Side-chain requirements for a minibinder against a DUF4625 domain-containing protein

The site on the target, a DUF4625 domain-containing protein from Bacteroidales, posed a problem of mixed chemistry. Its strands and flanking loops placed hydrophobic side chains among charged and polar ones, so a binder had to cover the former without leaving the latter buried and unpaired.

Target sequence: MLSIASAFSCSSDDDTPKDEDKEKPEIVDGKVPNPIDCQQYRRGETIPFRYTFTDNVELGSFNIEIHNNFDHHTHSTEAGDCELDPIKDPVTPWIYNKDFEIPASSKRFEAKQDFKIPENIDCGDYHFMIRVTDAAGWQQIKSVSIKIIDE

The starting design was a helical minibinder of 66 residues: SLLALADRYWNHQPFDEAYALYQRVFASGRLSKDELKKVIRRLYAYADFKGDKEDAEFYEAAYDQV

The two are predicted to dock like this:
């Protein structure tokens, strides 16, 4: 009789030293991710950002960068899922770039951050870029297409 | 330096320009071990993000050789 069924337990965490960690961190949806692709927001609205980050050793930080996609550029092979506004030149586009800390010794962190959309920026299509970095310097990048509207 | 310029584009966009500059820096063969590891990690991260599986696998293997 073989009693090895319990030997299939997989640990998502290993005890690899921080300086020898070769696995990138992960951006996972968690329960209620925000933003999601093609999400619409109004100027002056708050984006209730929520994503979960994981790492096999230790998370370091995350970054949020937001830029216009009025020229319909593509960051990855997943582009083109959303209905985009006509191409236009930016006048006063929303520009945002900020690093955020993750508590030391975290292998899992649910990031919640409010992002107030300015009232005086161009409406249109934007990329919401999420970047997580672990303690060893490995990164994962995610791009979310969003639309900012008047109404 | 070229590395410093690549770092600025990596931090502040555009990623495509940072990636191209990091590829040039990687090919130069003049990086310290720590600098090389950083550059390869970023090359991997962006190749993976773009869905360029061949480049991502190449950079993963290159990291193992440092």

All structures were predicted, and every binding outcome was computed from the modelled interface rather than measured. Each variant was built on the best design so far, the incumbent, and compared with it.

Round 1 tested Tyr46→Gln in helix 3 of the binder, where the tyrosine only grazed the target's His75 and Ile141. The bottom line was poorer predicted binding, and the starting design was kept. Gln46 still brushed Ile141, but hydrogen bonds were lost elsewhere, from binder Asn11 to target Asn97 and from binder Gln13 to target Glu65. The ring may have helped position the binder despite making little contact itself.

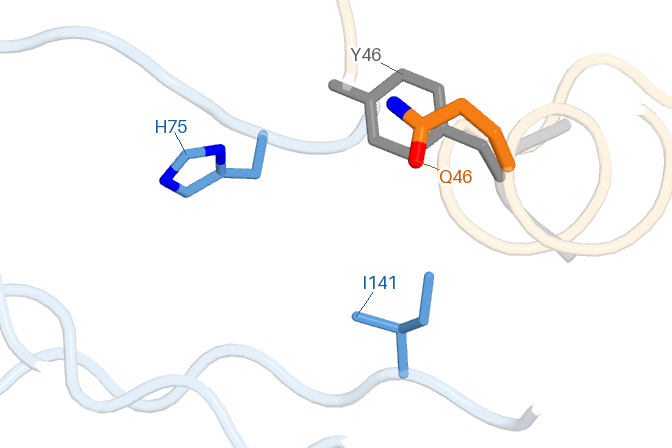
Tyr46→Gln is shown near target His75 and Ile141, with the old side chain gray, the new one orange and target residues blue. These views use one predicted model apiece and draw its polar contacts as dashes; the text goes by what most predictions agree on, which may be fewer bonds.

Round 2 combined Val25→Leu/Arg42→Asn. Val25, in helix 2, had no lasting contact with the target, while Arg42, in helix 3, lightly touched target Gln139. Introducing the pair was predicted to raise binding, and this variant became the incumbent. The new residues had much the same contacts as the old, which left the gain unexplained, and neither mutation could be credited alone.

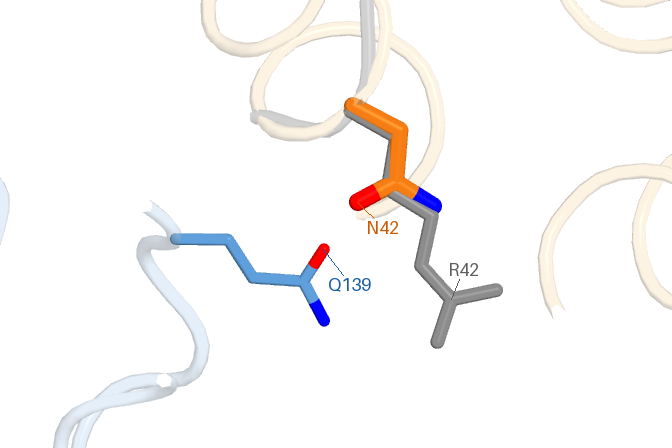
Arg42→Asn is shown beside target Gln139.

Round 3 made Arg41→Glu in helix 3, replacing a side chain that lay against target Gly137 and Trp138. The variant was predicted to be a far worse binder than the incumbent and was discarded. It could not be placed reliably on the target. Glutamate is shorter and oppositely charged, so it probably could not reproduce the fit of arginine along the tryptophan and the neighboring backbone.

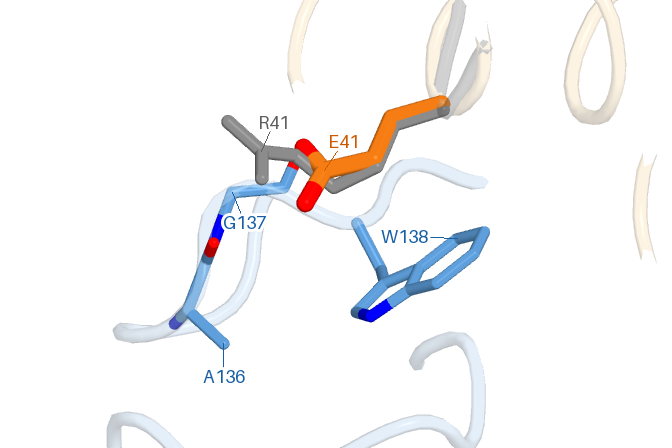
Arg41→Glu is overlaid on the earlier design's pose, with target Ala136, Gly137 and Trp138.

Round 4 paired Asn11→His/Asp48→Pro. Asn11, in helix 1, made a backbone hydrogen bond to target Asn97, and Asp48, in helix 3, just reached target Lys24. The net result was much poorer predicted binding, and neither mutation was kept. The binder adopted a different pose, with His11 against target Cys38 and sharing a main-chain hydrogen bond with target Glu83, while Pro48 made no stable contact. Proline lacks the amide hydrogen that a helix needs and may have distorted helix 3, although its effect was not isolated.

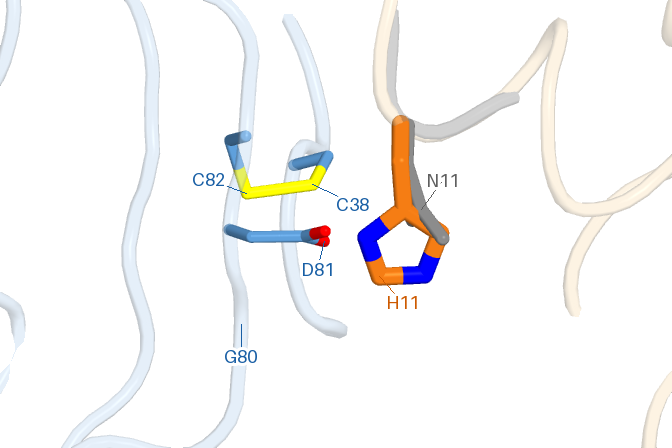
Asn11→His is shown near target Cys38, Gly80, Asp81 and Cys82, with the old binder overlaid on the new pose.

Round 5 examined Phe49→Asp in helix 3. The phenyl ring nestled among the target's His75, Ser76, Met129, Ile141, Lys142 and Ser143. Introducing aspartate lowered computed binding sharply, so the incumbent stood. Asp49 formed backbone hydrogen bonds with Ser76 but kept its packing only against Ile141. Those bonds apparently could not repay the loss of the ring and the cost of placing a charge beside nonpolar side chains.

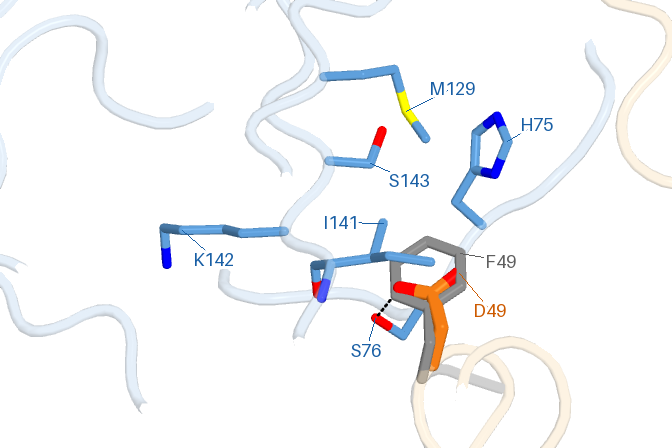
Phe49→Asp is shown among target His75, Ser76, Met129, Ile141, Lys142 and Ser143.

Round 6 tried Tyr63→Phe in helix 4, where the tyrosine rested on target Trp138. The variant was modelled as about as good a binder as the incumbent, which was retained. Phe63 lay against Trp138 and also target Lys22, suggesting that the ring supplied the useful contact and the hydroxyl added little.

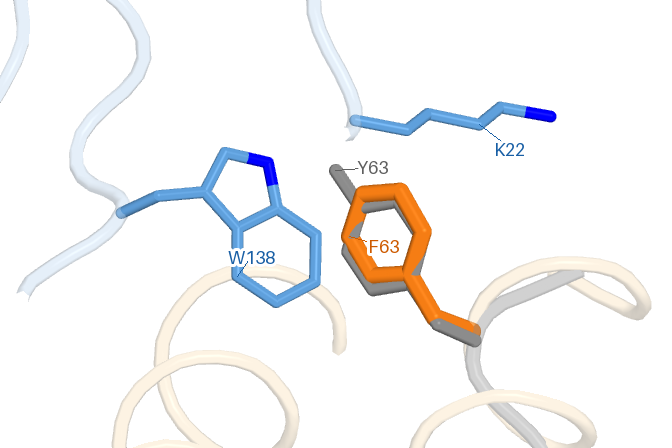
Tyr63→Phe is shown with target Lys22 and Trp138.

Round 7 made Asp64→Ser at the next position in helix 4, whose aspartate formed a salt bridge with target Lys22. On balance, predicted binding was essentially unaffected, and the mutation was not adopted. Ser64 had no persistent target contact. The salt bridge was probably worth little, as is common when water can solvate both charges about as well as they satisfy each other.

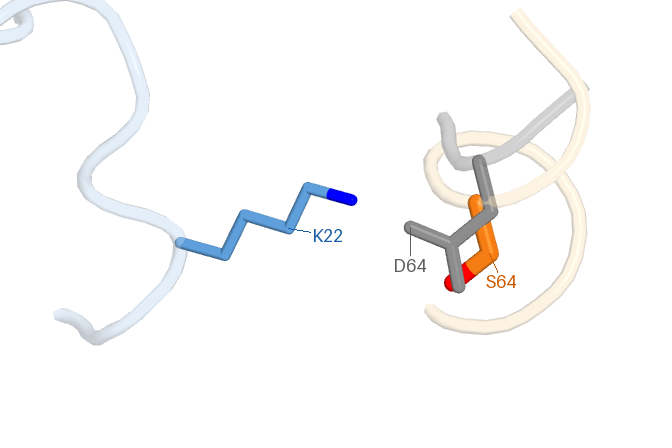
Asp64→Ser is shown beside target Lys22.

Round 8 combined Asp48→Ser/Phe49→Ile. Asp48 skimmed target Lys24, and Phe49 occupied the patch around target His75, Met129 and Ile141. Introducing both was predicted to lower binding greatly, and the variant was dropped. The pose shifted, Ser48 made no stable contact, and Ile49 touched only Ile141. Packing was also lost between binder Trp10 and target Gln139, and between binder Gln13 and target Glu65. Poor filling of the patch by isoleucine was a plausible cause, though this round could not separate the mutations.

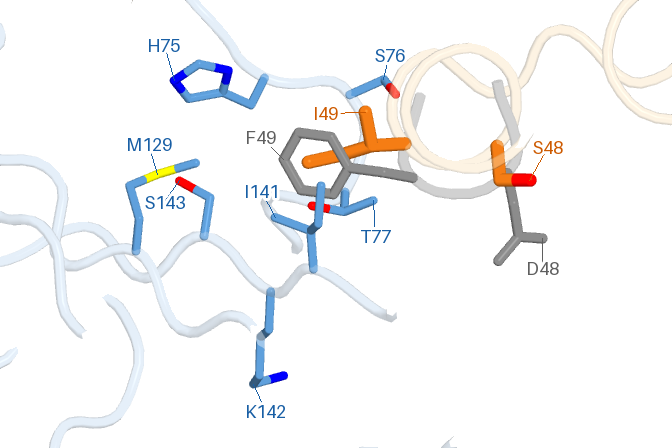
Phe49→Ile and Asp48→Ser are shown with target residues including His75, Met129 and Ile141.

Round 9 tested Tyr44→Met/Asp64→Tyr. Tyr44, in helix 3, leaned on target Lys24 and Trp138, while Asp64 paired with target Lys22. Against this target, the variant was computed to be a far worse binder than the incumbent and was set aside. No dependable pose emerged. Because serine had been tolerated at position 64, loss of the Tyr44 ring was the likelier cause, but a bulky tyrosine at 64 could also have interfered.

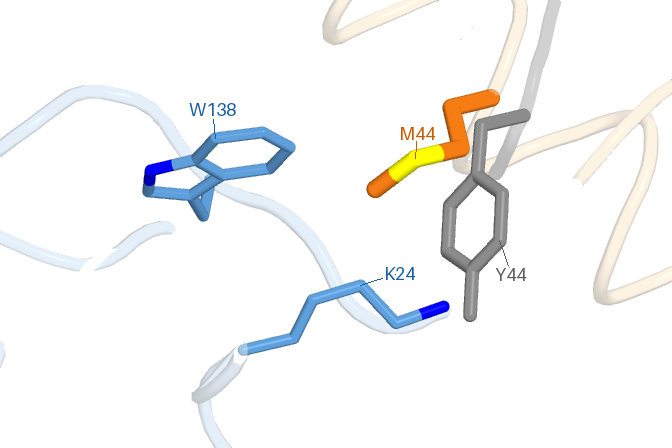
Tyr44→Met is shown with target Lys24 and Trp138.

Round 10 made Arg41→Asn/Asp48→Ala, altering the arginine that lay along target Gly137 and Trp138 and the aspartate at the edge of target Lys24. The bottom line was far poorer predicted binding, leaving the incumbent in place. The variant's position on the target was uncertain. The result agreed with round 3 and suggested that a short neutral side chain could not replace Arg41 either, although Ala48 may have contributed.

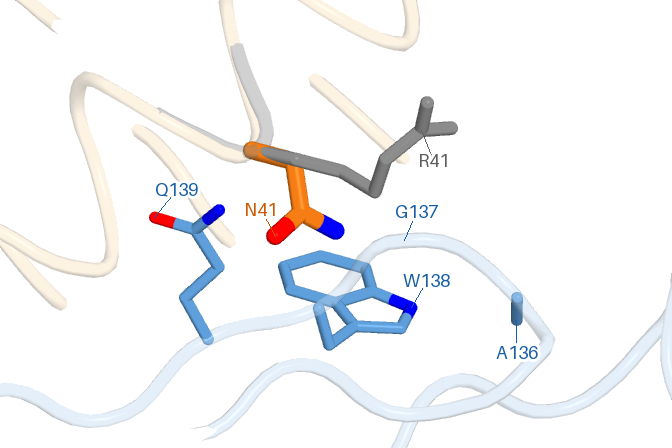
Arg41→Asn is overlaid on the earlier design's pose, with target Ala136, Gly137, Trp138 and Gln139.

Round 11 examined Phe15→Leu in helix 2, where the ring pressed against target Met129, Arg131 and Ile141. Introducing leucine raised predicted binding, and the variant became the incumbent, carrying Leu25 and Asn42 with it. Leu15 met the same target residues only lightly, but new contacts appeared elsewhere. Binder His12 hydrogen-bonded to target Asn97, binder Gln13 settled against target His67, and binder Lys50 hydrogen-bonded to the backbone of target Thr74. The smaller side chain may have let the surrounding surface seat more closely.

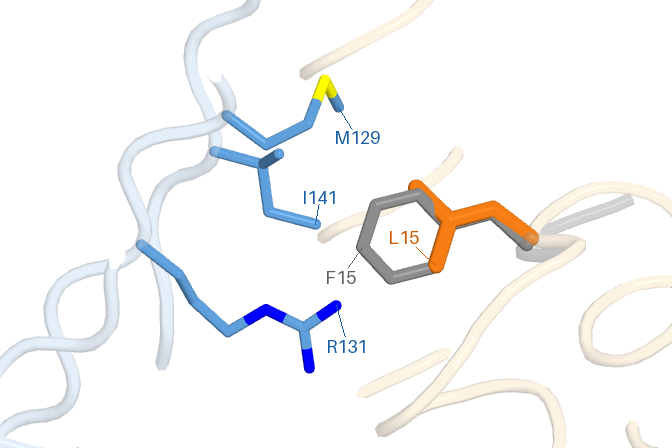
Phe15→Leu is shown with target Met129, Arg131 and Ile141.

Round 12 paired Arg41→Ile/Ala45→Tyr in helix 3. In the new incumbent, Arg41 hydrogen-bonded to the backbone of target Ala136 besides contacting Gly137 and Trp138, and Ala45 sat against target Gln139. The variant was predicted to be a much worse binder than the incumbent and was rejected. Its pose could not be assigned with confidence. An isoleucine side chain cannot donate a hydrogen bond, and tyrosine may have overfilled the space available to alanine. Either or both could have been responsible.

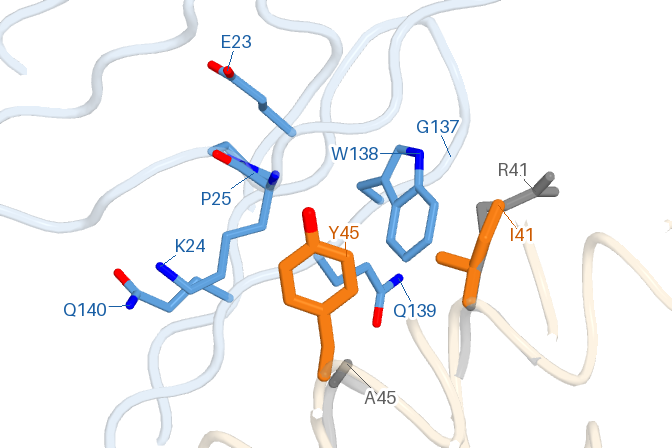
Arg41→Ile/Ala45→Tyr is overlaid on the earlier design's pose, with target residues including Lys24, Gly137, Trp138 and Gln139.

Round 13 tried Tyr44→Glu alone, replacing the ring that contacted target Lys24 and Trp138. The overall result was much poorer computed binding, so tyrosine stayed. Glu44 still touched both residues and formed a salt bridge with Lys24, as did binder Asp48. Binder Arg41 moved its hydrogen bond from the backbone of target Ala136 to that of Gly137, and binder Lys50 lost its bond to target Thr74. The added charge pairs seemed a poor substitute for a broad aromatic surface against the tryptophan and lysine.

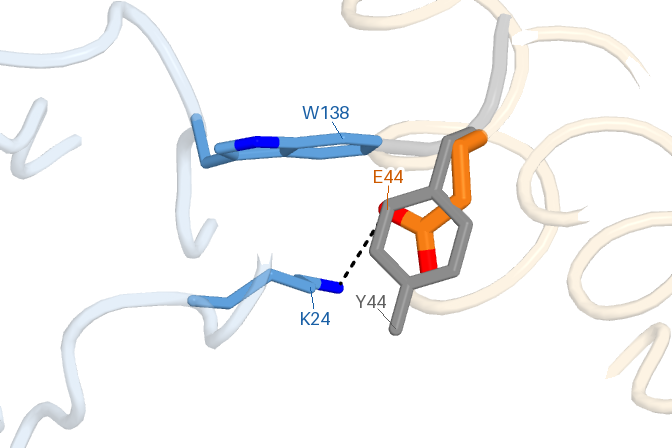
Tyr44→Glu is shown with target Lys24 and Trp138, with the old binder overlaid on the new pose.

Round 14 made Asn42→His, at a position in marginal contact with target Gln139. Introducing histidine left predicted binding about intact, and the incumbent was kept. His42 likewise only grazed Gln139, while binder Arg41 gained a hydrogen bond to the backbone of target Gly137. Position 42 appeared peripheral enough to accept either polar side chain.

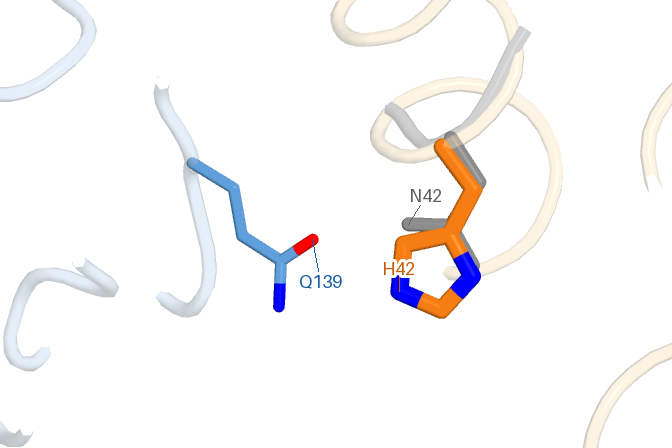
Asn42→His is shown beside target Gln139.

Round 15 tested Phe49→Ile by itself, where the ring contacted target His75, Met129, Ile141, Lys142 and Ser143. The variant was modelled as a far worse binder than the incumbent and was not carried forward. Ile49 touched target His75, Thr77 and Ile141 but no longer reached Met129, Lys142 or Ser143, and binder Ala45 lost its contact with target Gln139. New hydrogen bonds from binder Asn11 to target Arg131 and from binder Arg41 to target Gly137 did not compensate. Together with round 5, this implied that the patch needed the reach and flat shape of a ring, beyond hydrophobicity alone.

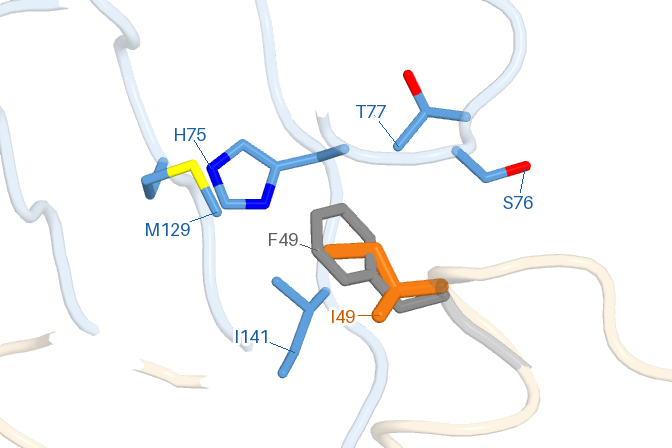
Phe49→Ile is shown with target His75, Ser76, Thr77, Met129 and Ile141, with the old binder overlaid on the new pose.

Round 16 combined Trp10→Gln/Gly51→Leu. Trp10, in helix 1, covered target Ile141, hydrogen-bonded to Gln139 and made a backbone hydrogen bond to Arg131, whereas the binder's loop residue Gly51 had no regular target contact. The bottom line was far poorer predicted binding, and both mutations were discarded. Gln10 preserved the hydrogen bonds but lay against Arg131 instead of Ile141, and Leu51 reached target Thr77. Among other rearrangements, binder Asn42 gained a hydrogen bond to Gln139, while binder Gln13 lost its hold on target Glu65. Removing the indole may have cost hydrophobic burial, or replacing glycine may have strained the loop.

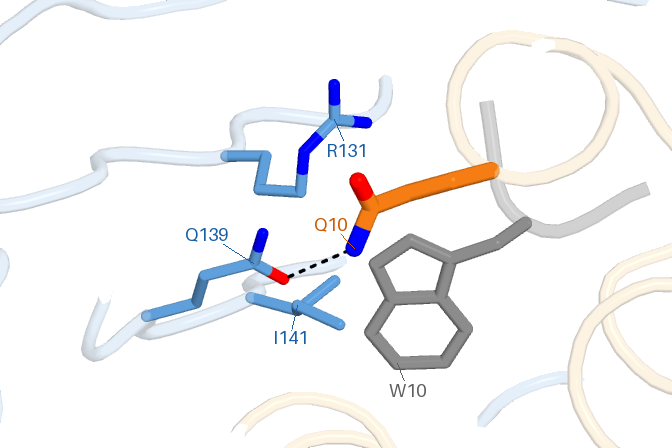
Trp10→Gln is shown with target Arg131, Gln139 and Ile141.

Round 17 paired Lys33→Arg/Tyr63→Phe. Lys33, in helix 3, made no sustained target contact, and Tyr63 rested against target Lys22 and Trp138. Introducing the pair was predicted to leave binding roughly unchanged, so the incumbent stood. Arg33 also found no steady partner, Phe63 kept only the Trp138 contact, and binder Asp48 lost its packing against target Lys24. As in round 6, the hydroxyl at position 63 appeared dispensable.

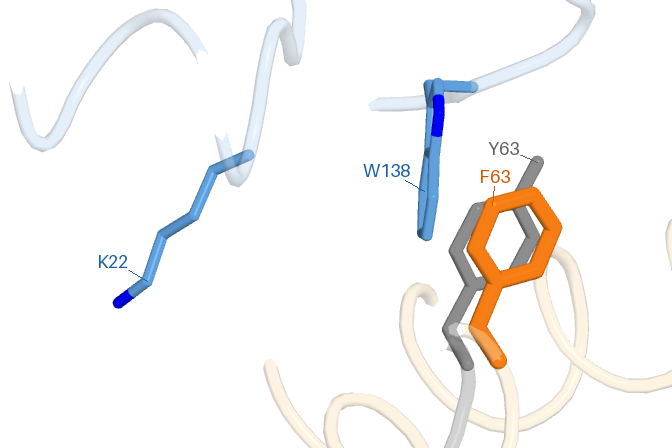
Tyr63→Phe is shown beside target Lys22 and Trp138.

The best design overall came from round 11 and carried Phe15→Leu/Val25→Leu/Arg42→Asn. It was predicted to bind far better than the starting design, and its interface was modelled with confidence.

Final sequence: SLLALADRYWNHQPLDEAYALYQRLFASGRLSKDELKKVIRNLYAYADFKGDKEDAEFYEAAYDQV

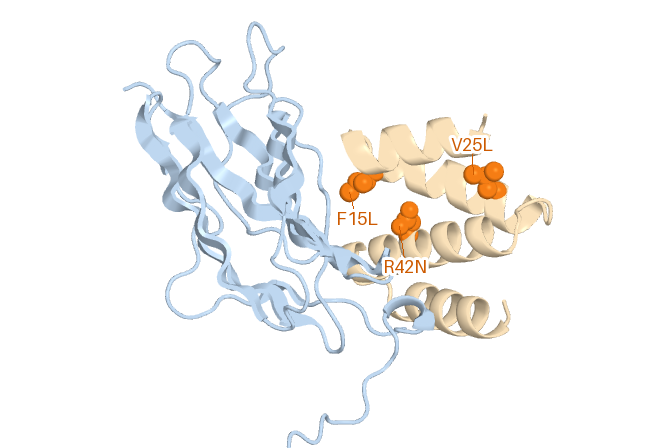
The final complex is shown with the target pale blue, the binder pale orange and the side chains that differ from the start as orange spheres.

The predictions favored a binder anchored through helix 3. The clearest requirements were a phenyl ring at position 49 for the patch around target His75, Met129 and Ile141, a tyrosine at 44 against target Lys24 and Trp138, and an arginine at 41 along target Ala136, Gly137 and Trp138. Keeping tryptophan at 10 over target Ile141 and a small residue at 45 against target Gln139 was also favored, though on evidence from paired mutations only. At position 15, leucine was preferred to phenylalanine and came with additional contacts from binder His12, Gln13 and Lys50. Leu25 and Asn42 were favored as a pair, while histidine at 42, phenylalanine at 63 and serine at 64 were tolerated.

The predictions argued against acidic residues at binder positions 41, 44 and 49, isoleucine at 49 and glutamine at 46, and less directly against proline within helix 3. Added hydrogen bonds or salt bridges did not rescue predicted binding in any variant that gave up the ring at 44 or 49.